# Changes to an antibody Fv against small ribosomal subunit protein bS16

Target, small ribosomal subunit protein bS16 from Candidatus Woesebacteria: MVTIRLSRYGSKNSLFYRIVVVEKKRKQGGKPLDVIGFWNPTNDQKELKLDKLKSWVEKGASVTKAVEALVQKK

Starting antibody Fv, heavy chain (H:) and light chain (L:), each numbered sequentially along the sequence shown: VH: QVQLQESGPGLVAPSQSLSITCTVSGFSLTRFIVNWVRQPPGKGLEWLGMIWTDGQTDYNSALKSRLSISKDNSKSQVFLKMNSLHTDDTARYYCARYIFYVLDYWGQGTTLTVSS VL: DIVLTQSPASLSASVGETVTITCRASGNIGTQLAWYQQKQGKSPQLLVYSASSLVDGVPSRFSGSGSGTQYSLKINSLQPEDFGSYYCQHDSDDYVTFGGGTKLEIK

In silico complex, binder last:
Amino acid sequence: MVTIRLSRYGSKNSLFYRIVVVEKKRKQGGKPLDVIGFWNPTNDQKELKLDKLKSWVEKGASVTKAVEALVQKK
Amino acid sequence: QVQLQESGPGLVAPSQSLSITCTVSGFSLTRFIVNWVRQPPGKGLEWLGMIWTDGQTDYNSALKSRLSISKDNSKSQVFLKMNSLHTDDTARYYCARYIFYVLDYWGQGTTLTVSS
Amino acid sequence: DIVLTQSPASLSASVGETVTITCRASGNIGTQLAWYQQKQGKSPQLLVYSASSLVDGVPSRFSGSGSGTQYSLKINSLQPEDFGSYYCQHDSDDYVTFGGGTKLEIK
């Protein structure tokens, strides 16, 4: 099962996230299938490759509540 | 395949009410915000309002007193109601899906004519 | 509230020409601006999001640019299928606003 979720990026005390596509049962620390964006909550800066998000969802990827909040105003 | 389709009465007399239905497929109304936009003949796009995933609504402030947006998640339908119609409300009415600050899929629109 | 001002309101150009359409925001909106194309009798279609990101399938002759309050849509080497109307759009938290539109006509 493929999931689109936030992945904390960088070192301890980092508030920077990547938006990643992963296999749900894979151990953390493995390489994601794709990196489709980022979110910096400190300044609320967001970037997203919209066509990649749509393509993965069309292939059956699930979207976590955290990612859903980023793309649907929450 | 994501689709939105509007259906409405076509012709309505002034002072009456408009009711338009947007039927969606290929996505869930519990996961996507839907917007309403209209376009008078030969003019630009005018945002009317939106319905959030939780059913809360926001409206164009100039039209808020006459607008009501609701939905039925189980029927995949969004409803636009507008009261006290004027000839100036003659337009093509669209519903559109929201994602990441944009409207990525639009219905084909339905034309409303307000005429005596 | 944010107001978007497009210019020009209309533009005549020949196939093969390069045109630029502008959108000015009444306040700083960063890169949160989209462009839509609407061909005669059709629904709007998203072309550009985040000021400069092209939707898949949009020809590379289209380019968006700008940040802050000034934005442009450039169309290199116009093709017959590019004629129609163009709208910029910004999403605020509780409302969406469109520019007034630019009608691009064949000369």

All structures here are computed models, and whether a change helps or hurts binding is likewise a computed prediction that no measurement has confirmed.

## Round 1: H:R31K and H:F100W

Round 1 makes two changes to the starting design, H:R31K in CDR-H1 and H:F100W in CDR-H3. The pair scores above the starting design and becomes the reference. H:Arg31 forms a salt bridge with target Glu68, and H:Lys31 keeps it with less surrounding contact. H:Phe100 lies against target Lys46, Glu47, Leu48 and Val71; H:Trp100 covers the same residues and reaches Leu70 as well, while its backbone stays hydrogen-bonded to the backbone of Val71. The larger aromatic surface probably suits this partly greasy patch, but the two changes are not tested apart.

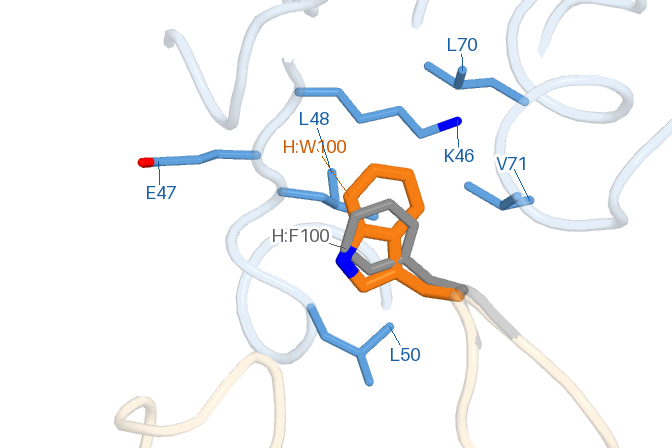
H:F100W with target Lys46, Glu47, Leu48, Leu50, Leu70 and Val71; the old side chain is gray, the new one orange and the target's residues blue. In every panel, a dashed line is a polar contact in that particular model; the description keeps to bonds found in a majority of the models.

## Round 2: L:D56W and L:S92K

Here the light chain takes two changes, L:D56W in CDR-L2 and L:S92K in CDR-L3. Together they score below the reference, which stays as it was. L:Asp56 holds target Asp51 through a backbone hydrogen bond despite the like charges, and L:Trp56 keeps both that bond and the contact. At position 92 the loss is clearer: the backbone hydrogen bond from L:Ser92 to target Lys73 disappears, and L:Lys92 makes no lasting contact. A lysine facing a lysine is likely unfavorable, though the round cannot say which change costs more.

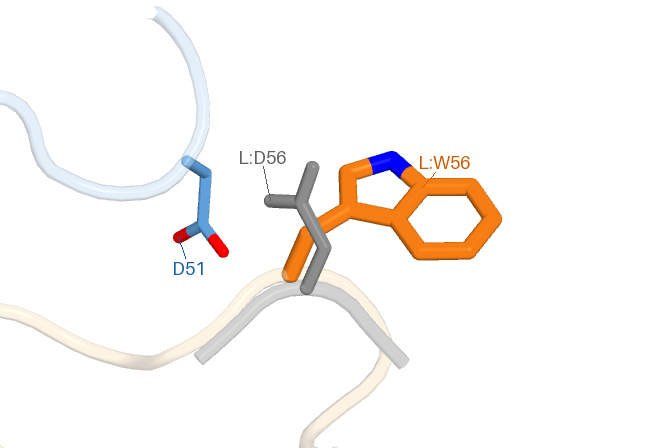
L:D56W beside target Asp51.

## Round 3: L:Y49F

L:Y49F alters a single framework residue of the light chain. It scores far below the reference and is not kept. The side chain of L:Tyr49 hydrogen-bonds to the backbone of target Leu50 and also rests against that residue. L:Phe49 still rests there but has no hydroxyl, so the hydrogen bond is gone. Since little else differs, the lost bond is the likely reason for the drop.

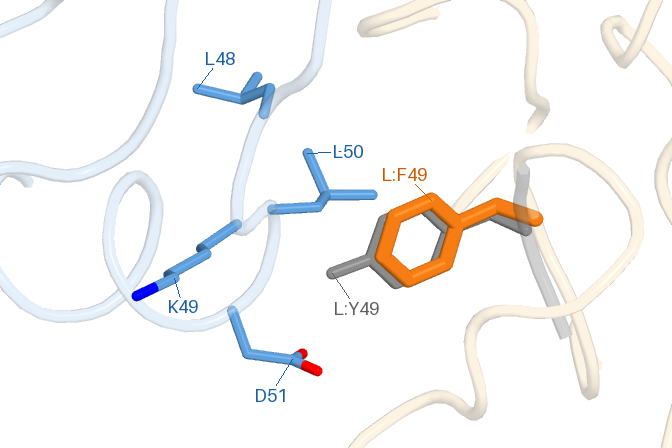
L:Y49F with target Leu48, Lys49, Leu50 and Asp51.

## Round 4: H:I99V

In CDR-H3, H:I99V shortens a hydrophobic side chain. The result scores far below the reference, which does not change. H:Ile99 sits against target Leu50 and Val71, and H:Val99 touches the same two residues. The listed contacts therefore do not explain the size of the drop. Valine is smaller than isoleucine, so it may simply fill this greasy spot less well.

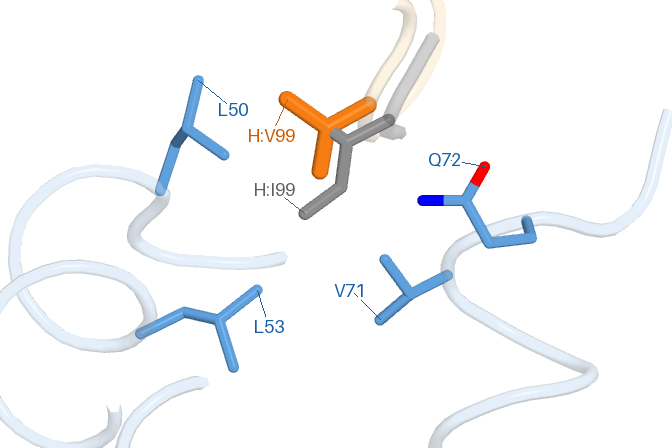
H:I99V with target Leu50, Leu53, Val71 and Gln72.

## Round 5: H:D104E

The change H:D104E, also in CDR-H3, lengthens an acidic side chain without altering its charge. It scores far below the reference and is set aside. H:Asp104 forms a salt bridge with target Lys54; H:Glu104 keeps that bridge and even adds packing against the same lysine. H:Arg97 also ceases to crowd Lys54 with its like charge, which ought to help if anything. The contacts leave this result unexplained.

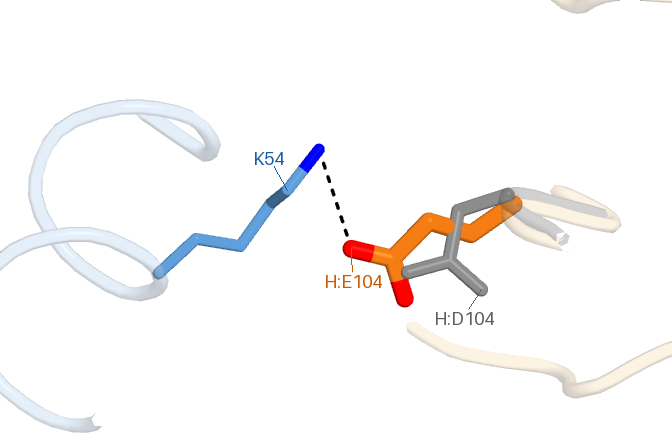
H:D104E facing target Lys54.

## Round 6: L:Y49L

Position 49 of the light chain changes again, this time as L:Y49L. The variant scores far below the reference, so tyrosine stays. L:Leu49 remains in contact with target Leu50 but cannot make the side-chain hydrogen bond that L:Tyr49 gives to the backbone there. As with phenylalanine at this position, hydrophobic contact alone does not seem to make up for the missing polar group.

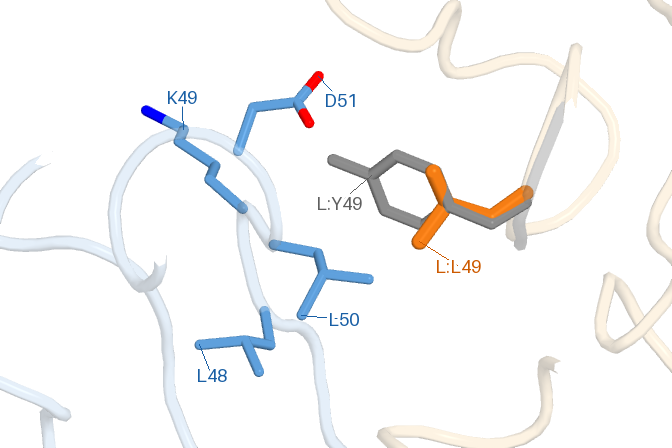
L:Y49L with target Leu48, Lys49, Leu50 and Asp51.

## Round 7: H:I99K

H:I99K puts a charged side chain where H:Ile99 meets target Leu50 and Val71. It scores far below the reference and is dropped. The model does not place this variant reliably, so its new contacts cannot be read. A positive charge is a poor match for two hydrophobic residues, which probably accounts for much of the loss.

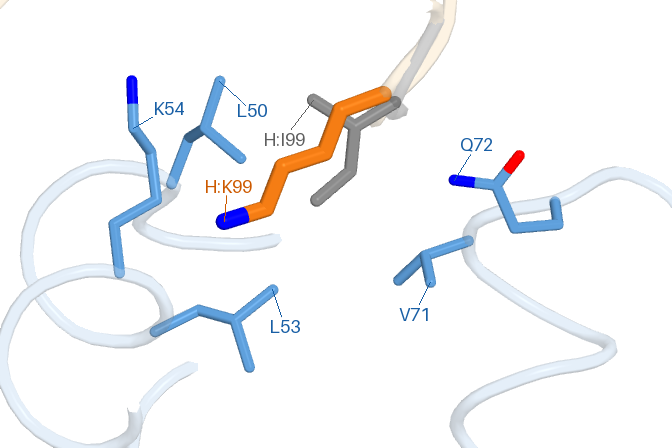
H:I99K laid onto the earlier design's pose, with target Leu50, Leu53, Lys54, Val71 and Gln72.

## Round 8: H:W100Y and L:D91L

Two CDR3 changes come together, H:W100Y in the heavy chain and L:D91L in the light. The pair scores below the reference, and neither change is carried forward. H:Tyr100 keeps its backbone pairing with target Val71 and its contact with Lys46 and Leu48, but it no longer packs against Glu47, Leu70 or Val71. H:Ile99 also loses Val71. Meanwhile L:Leu91 gives up the salt bridge that L:Asp91 makes with target Lys73. A smaller ring and a missing negative charge could each contribute; the round does not separate them.

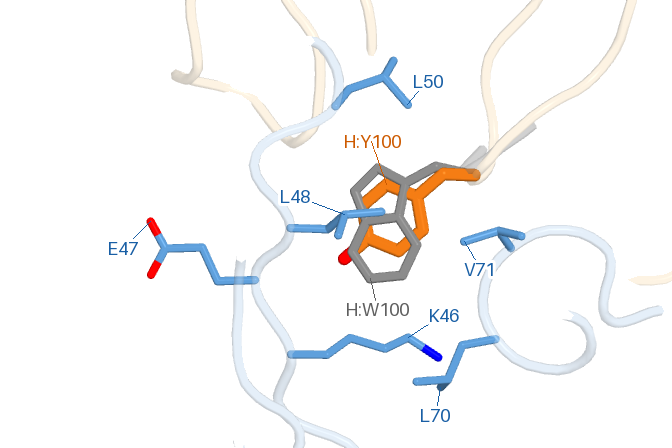
H:W100Y with target Lys46, Glu47, Leu48, Leu50, Leu70 and Val71.

## Round 9: H:F32I

With H:F32I, a CDR-H1 residue loses its aromatic ring. The variant scores far below the reference, which stands. H:Phe32 has only a faint contact with target Gln72, and the pose of the isoleucine variant is too uncertain to compare. So slight a contact does not explain so large a drop. The ring may matter more for the shape of the antibody's own loops than for direct touch.

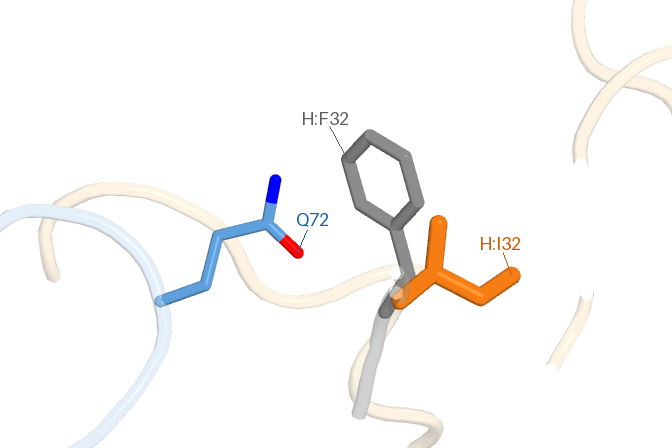
H:F32I near target Gln72.

## Round 10: H:F32K

H:F32K places a lysine at the same CDR-H1 position. It scores far below the reference and is rejected. The whole pose shifts: H:Lys32 finds no steady partner, H:Lys31 loses its salt bridge with target Glu68, and H:Arg97 moves away from Lys54. Like isoleucine, lysine lacks the aromatic ring, and that shared lack is the simplest reading of both results.

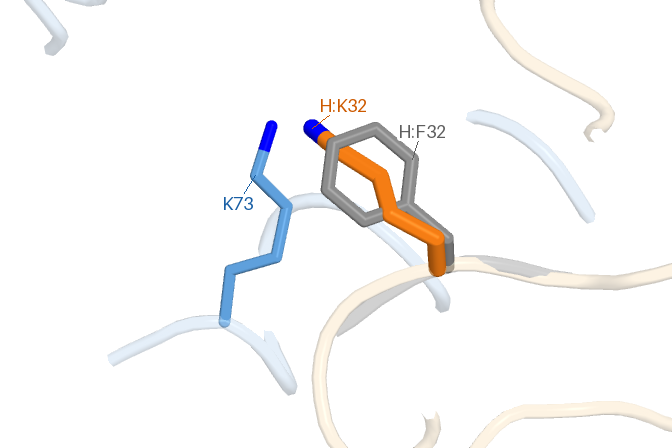
H:F32K, with the old binder laid onto the new pose, near target Lys73.

## Round 11: H:Y98R and L:S92K

This round joins H:Y98R in CDR-H3 with L:S92K in CDR-L3. The combination scores far below the reference, and both changes are discarded. H:Tyr98 lies against target Gln72 and Lys73 and gives Gln72 a backbone hydrogen bond, while L:Ser92 makes a backbone hydrogen bond to Lys73. Neither replacement is placed with confidence. Two added positive charges near Lys73 are likely to repel it, but their separate costs are unknown.

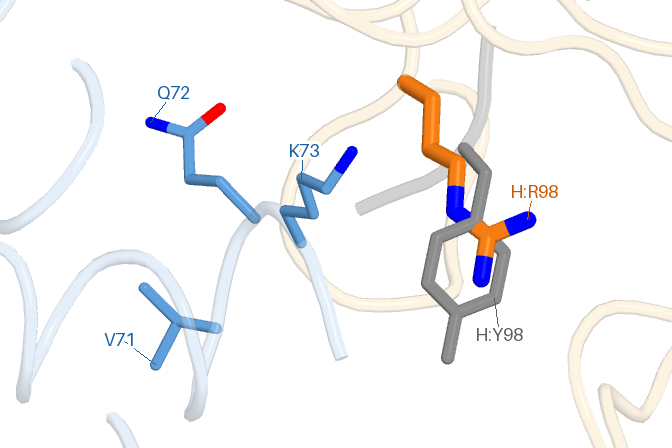
H:Y98R with target Val71, Gln72 and Lys73.

## Round 12: H:Y98K

H:Y98K tests a positive charge at H:98 by itself. It scores far below the reference, and tyrosine remains. Once more the model gives no dependable position for the variant, so the fate of the contacts with target Gln72 and Lys73 is unclear. What the round does show is that a lysine here is enough for a large predicted loss without any light-chain change. Loss of the ring and repulsion from Lys73 are both plausible causes.

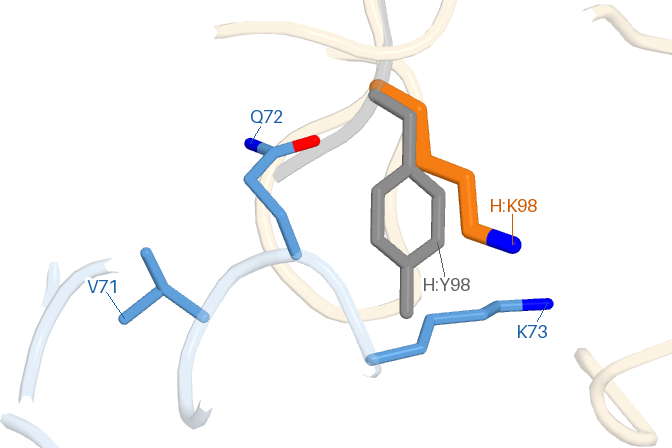
H:Y98K laid onto the earlier design's pose, with target Val71, Gln72 and Lys73.

## Round 13: H:F32Y

H:F32Y adds a hydroxyl to the CDR-H1 ring. The variant scores above the reference and replaces it, so H:Tyr32 is carried forward. Its contact with target Gln72 is as faint as that of H:Phe32, and nothing else at the interface is seen to change. Tyrosine keeps the aromatic ring and adds polarity, which may suit the edge of the interface, but the contacts do not demonstrate it.

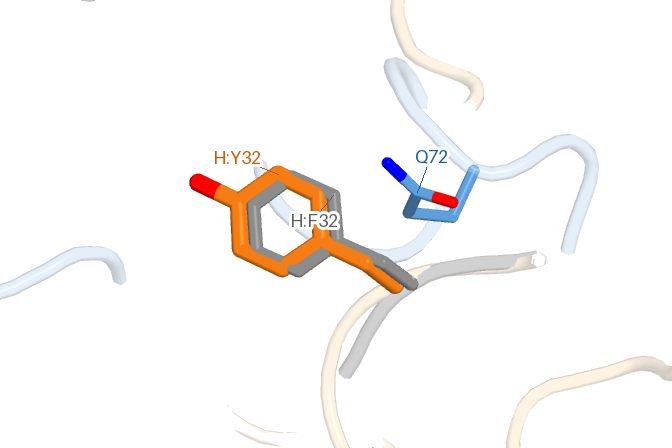
H:F32Y near target Gln72.

## Round 14: H:Y32G and H:V102W

One change here removes a side chain and the other enlarges one: H:Y32G in CDR-H1 and H:V102W in CDR-H3. Together they score far below the reference, which keeps H:Tyr32 and H:Val102. Both original residues only graze the target, at Gln72 and Leu50 respectively, and the variant's pose is not trustworthy. Glycine again leaves position 32 without a ring, while tryptophan may be too bulky at 102. The share of each is unknown.

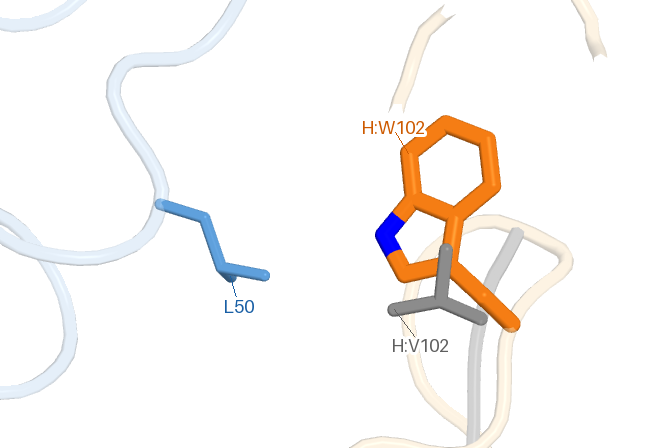
H:V102W laid onto the earlier design's pose, near target Leu50.

## Round 15: H:W52R

In CDR-H2, H:W52R exchanges a large aromatic residue for a positively charged one. It scores above the reference and becomes the new one. H:Trp52 packs against target Lys73, whereas H:Arg52 only grazes it; the neighboring H:Met50 takes up contact with that lysine instead. An arginine near a lysine would not normally be expected to help, and the contacts do not settle why it does so here.

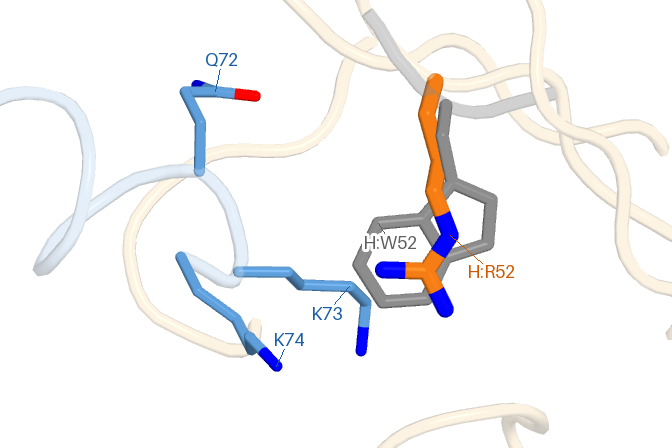
H:W52R with target Gln72, Lys73 and Lys74.

## Round 16: H:W100E and L:D56K

H:W100E in CDR-H3 is paired with L:D56K in CDR-L2. The pair scores far below the reference, so H:Trp100 and L:Asp56 stay. H:Glu100 gains a salt bridge with target Lys46 and keeps the backbone bond to Val71, but it gives up packing on Glu47, Leu70 and Val71. L:Lys56 retains the backbone bond to Asp51 without the side-chain packing. New contacts from H:Lys31 to Glu68 and from L:Asp91 to Lys73 do not offset the loss. One new salt bridge probably cannot replace the broad aromatic surface, though L:D56K may add to the cost.

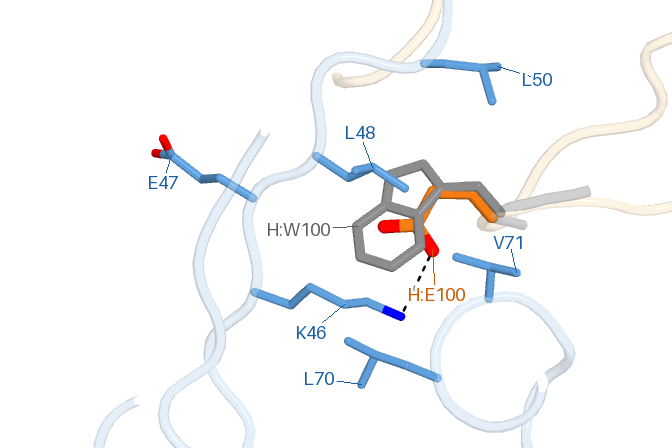
H:W100E with target Lys46, Glu47, Leu48, Leu50, Leu70 and Val71.

## Round 17: L:D93P

L:D93P replaces an acidic CDR-L3 residue with proline. It scores level with the reference and is not adopted. L:Asp93 only grazes target Lys73, while L:Pro93 offers it a backbone hydrogen bond, and H:Asp104 gains packing on Lys54. These modest gains bring no predicted benefit, perhaps because a negative charge near Lys73 is lost in exchange.

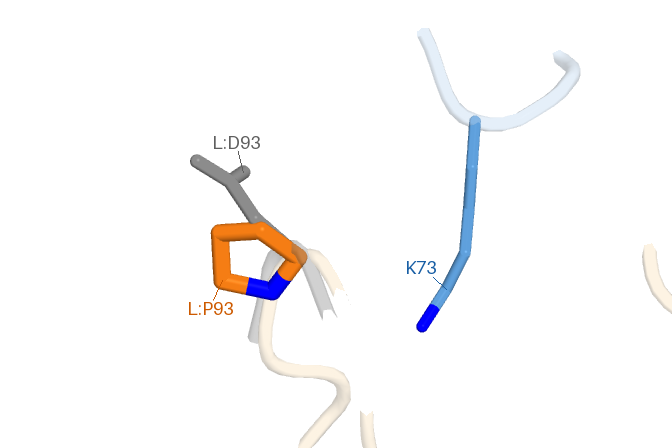
L:D93P near target Lys73.

## The best design

The best design is the reference set in round 15. It carries H:R31K, H:F32Y, H:W52R and H:F100W, and it scores far above the starting design.

Final antibody Fv, heavy and light chains: VH: QVQLQESGPGLVAPSQSLSITCTVSGFSLTKYIVNWVRQPPGKGLEWLGMIRTDGQTDYNSALKSRLSISKDNSKSQVFLKMNSLHTDDTARYYCARYIWYVLDYWGQGTTLTVSS VL: DIVLTQSPASLSASVGETVTITCRASGNIGTQLAWYQQKQGKSPQLLVYSASSLVDGVPSRFSGSGSGTQYSLKINSLQPEDFGSYYCQHDSDDYVTFGGGTKLEIK

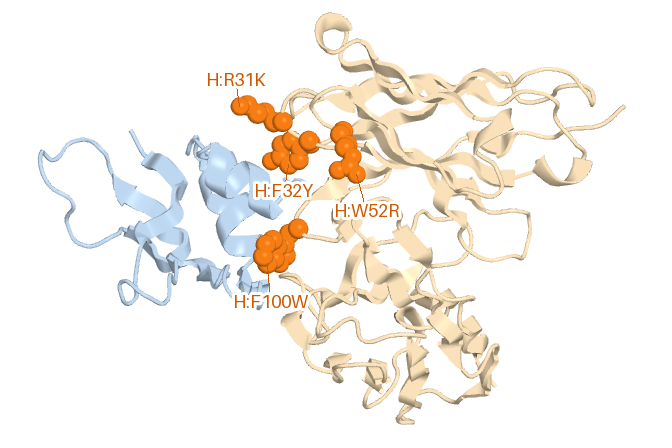
The whole final complex, with the target pale blue, the binder pale orange and the side chains that differ from the start shown as orange spheres.

## What this target favors in a binder

The predictions favor a heavy-chain CDR3 that covers the hydrophobic patch. At H:100, a broad aromatic side chain suits target Leu48, Leu70 and Val71: tryptophan is in the best design, and tyrosine and glutamate both fall below it, though each of these comparisons includes a second change. H:99 favors isoleucine, since both the shorter valine and the charged lysine score far below. H:98 favors tyrosine over lysine, and probably over arginine.

Around this patch the target is rich in lysine, and acidic partners fit it. H:Asp104 pairs with Lys54, and even glutamate is a poor substitute there. L:Asp91 pairs with Lys73, but its value is tested only alongside another change. Added lysine at L:92 appears in two losing pairs, so it is best treated with caution. Positive charge is not ruled out everywhere, however: H:Arg52 is favored near Lys73, and H:Lys31 matches the target's acidic Glu68.

Two positions call for specific aromatic residues. L:49 needs a tyrosine that can both touch Leu50 and hydrogen-bond to its backbone. H:32 favors tyrosine, then phenylalanine, even though it hardly meets the target. The predictions advise against trimming either one, and against judging a position by its contact alone.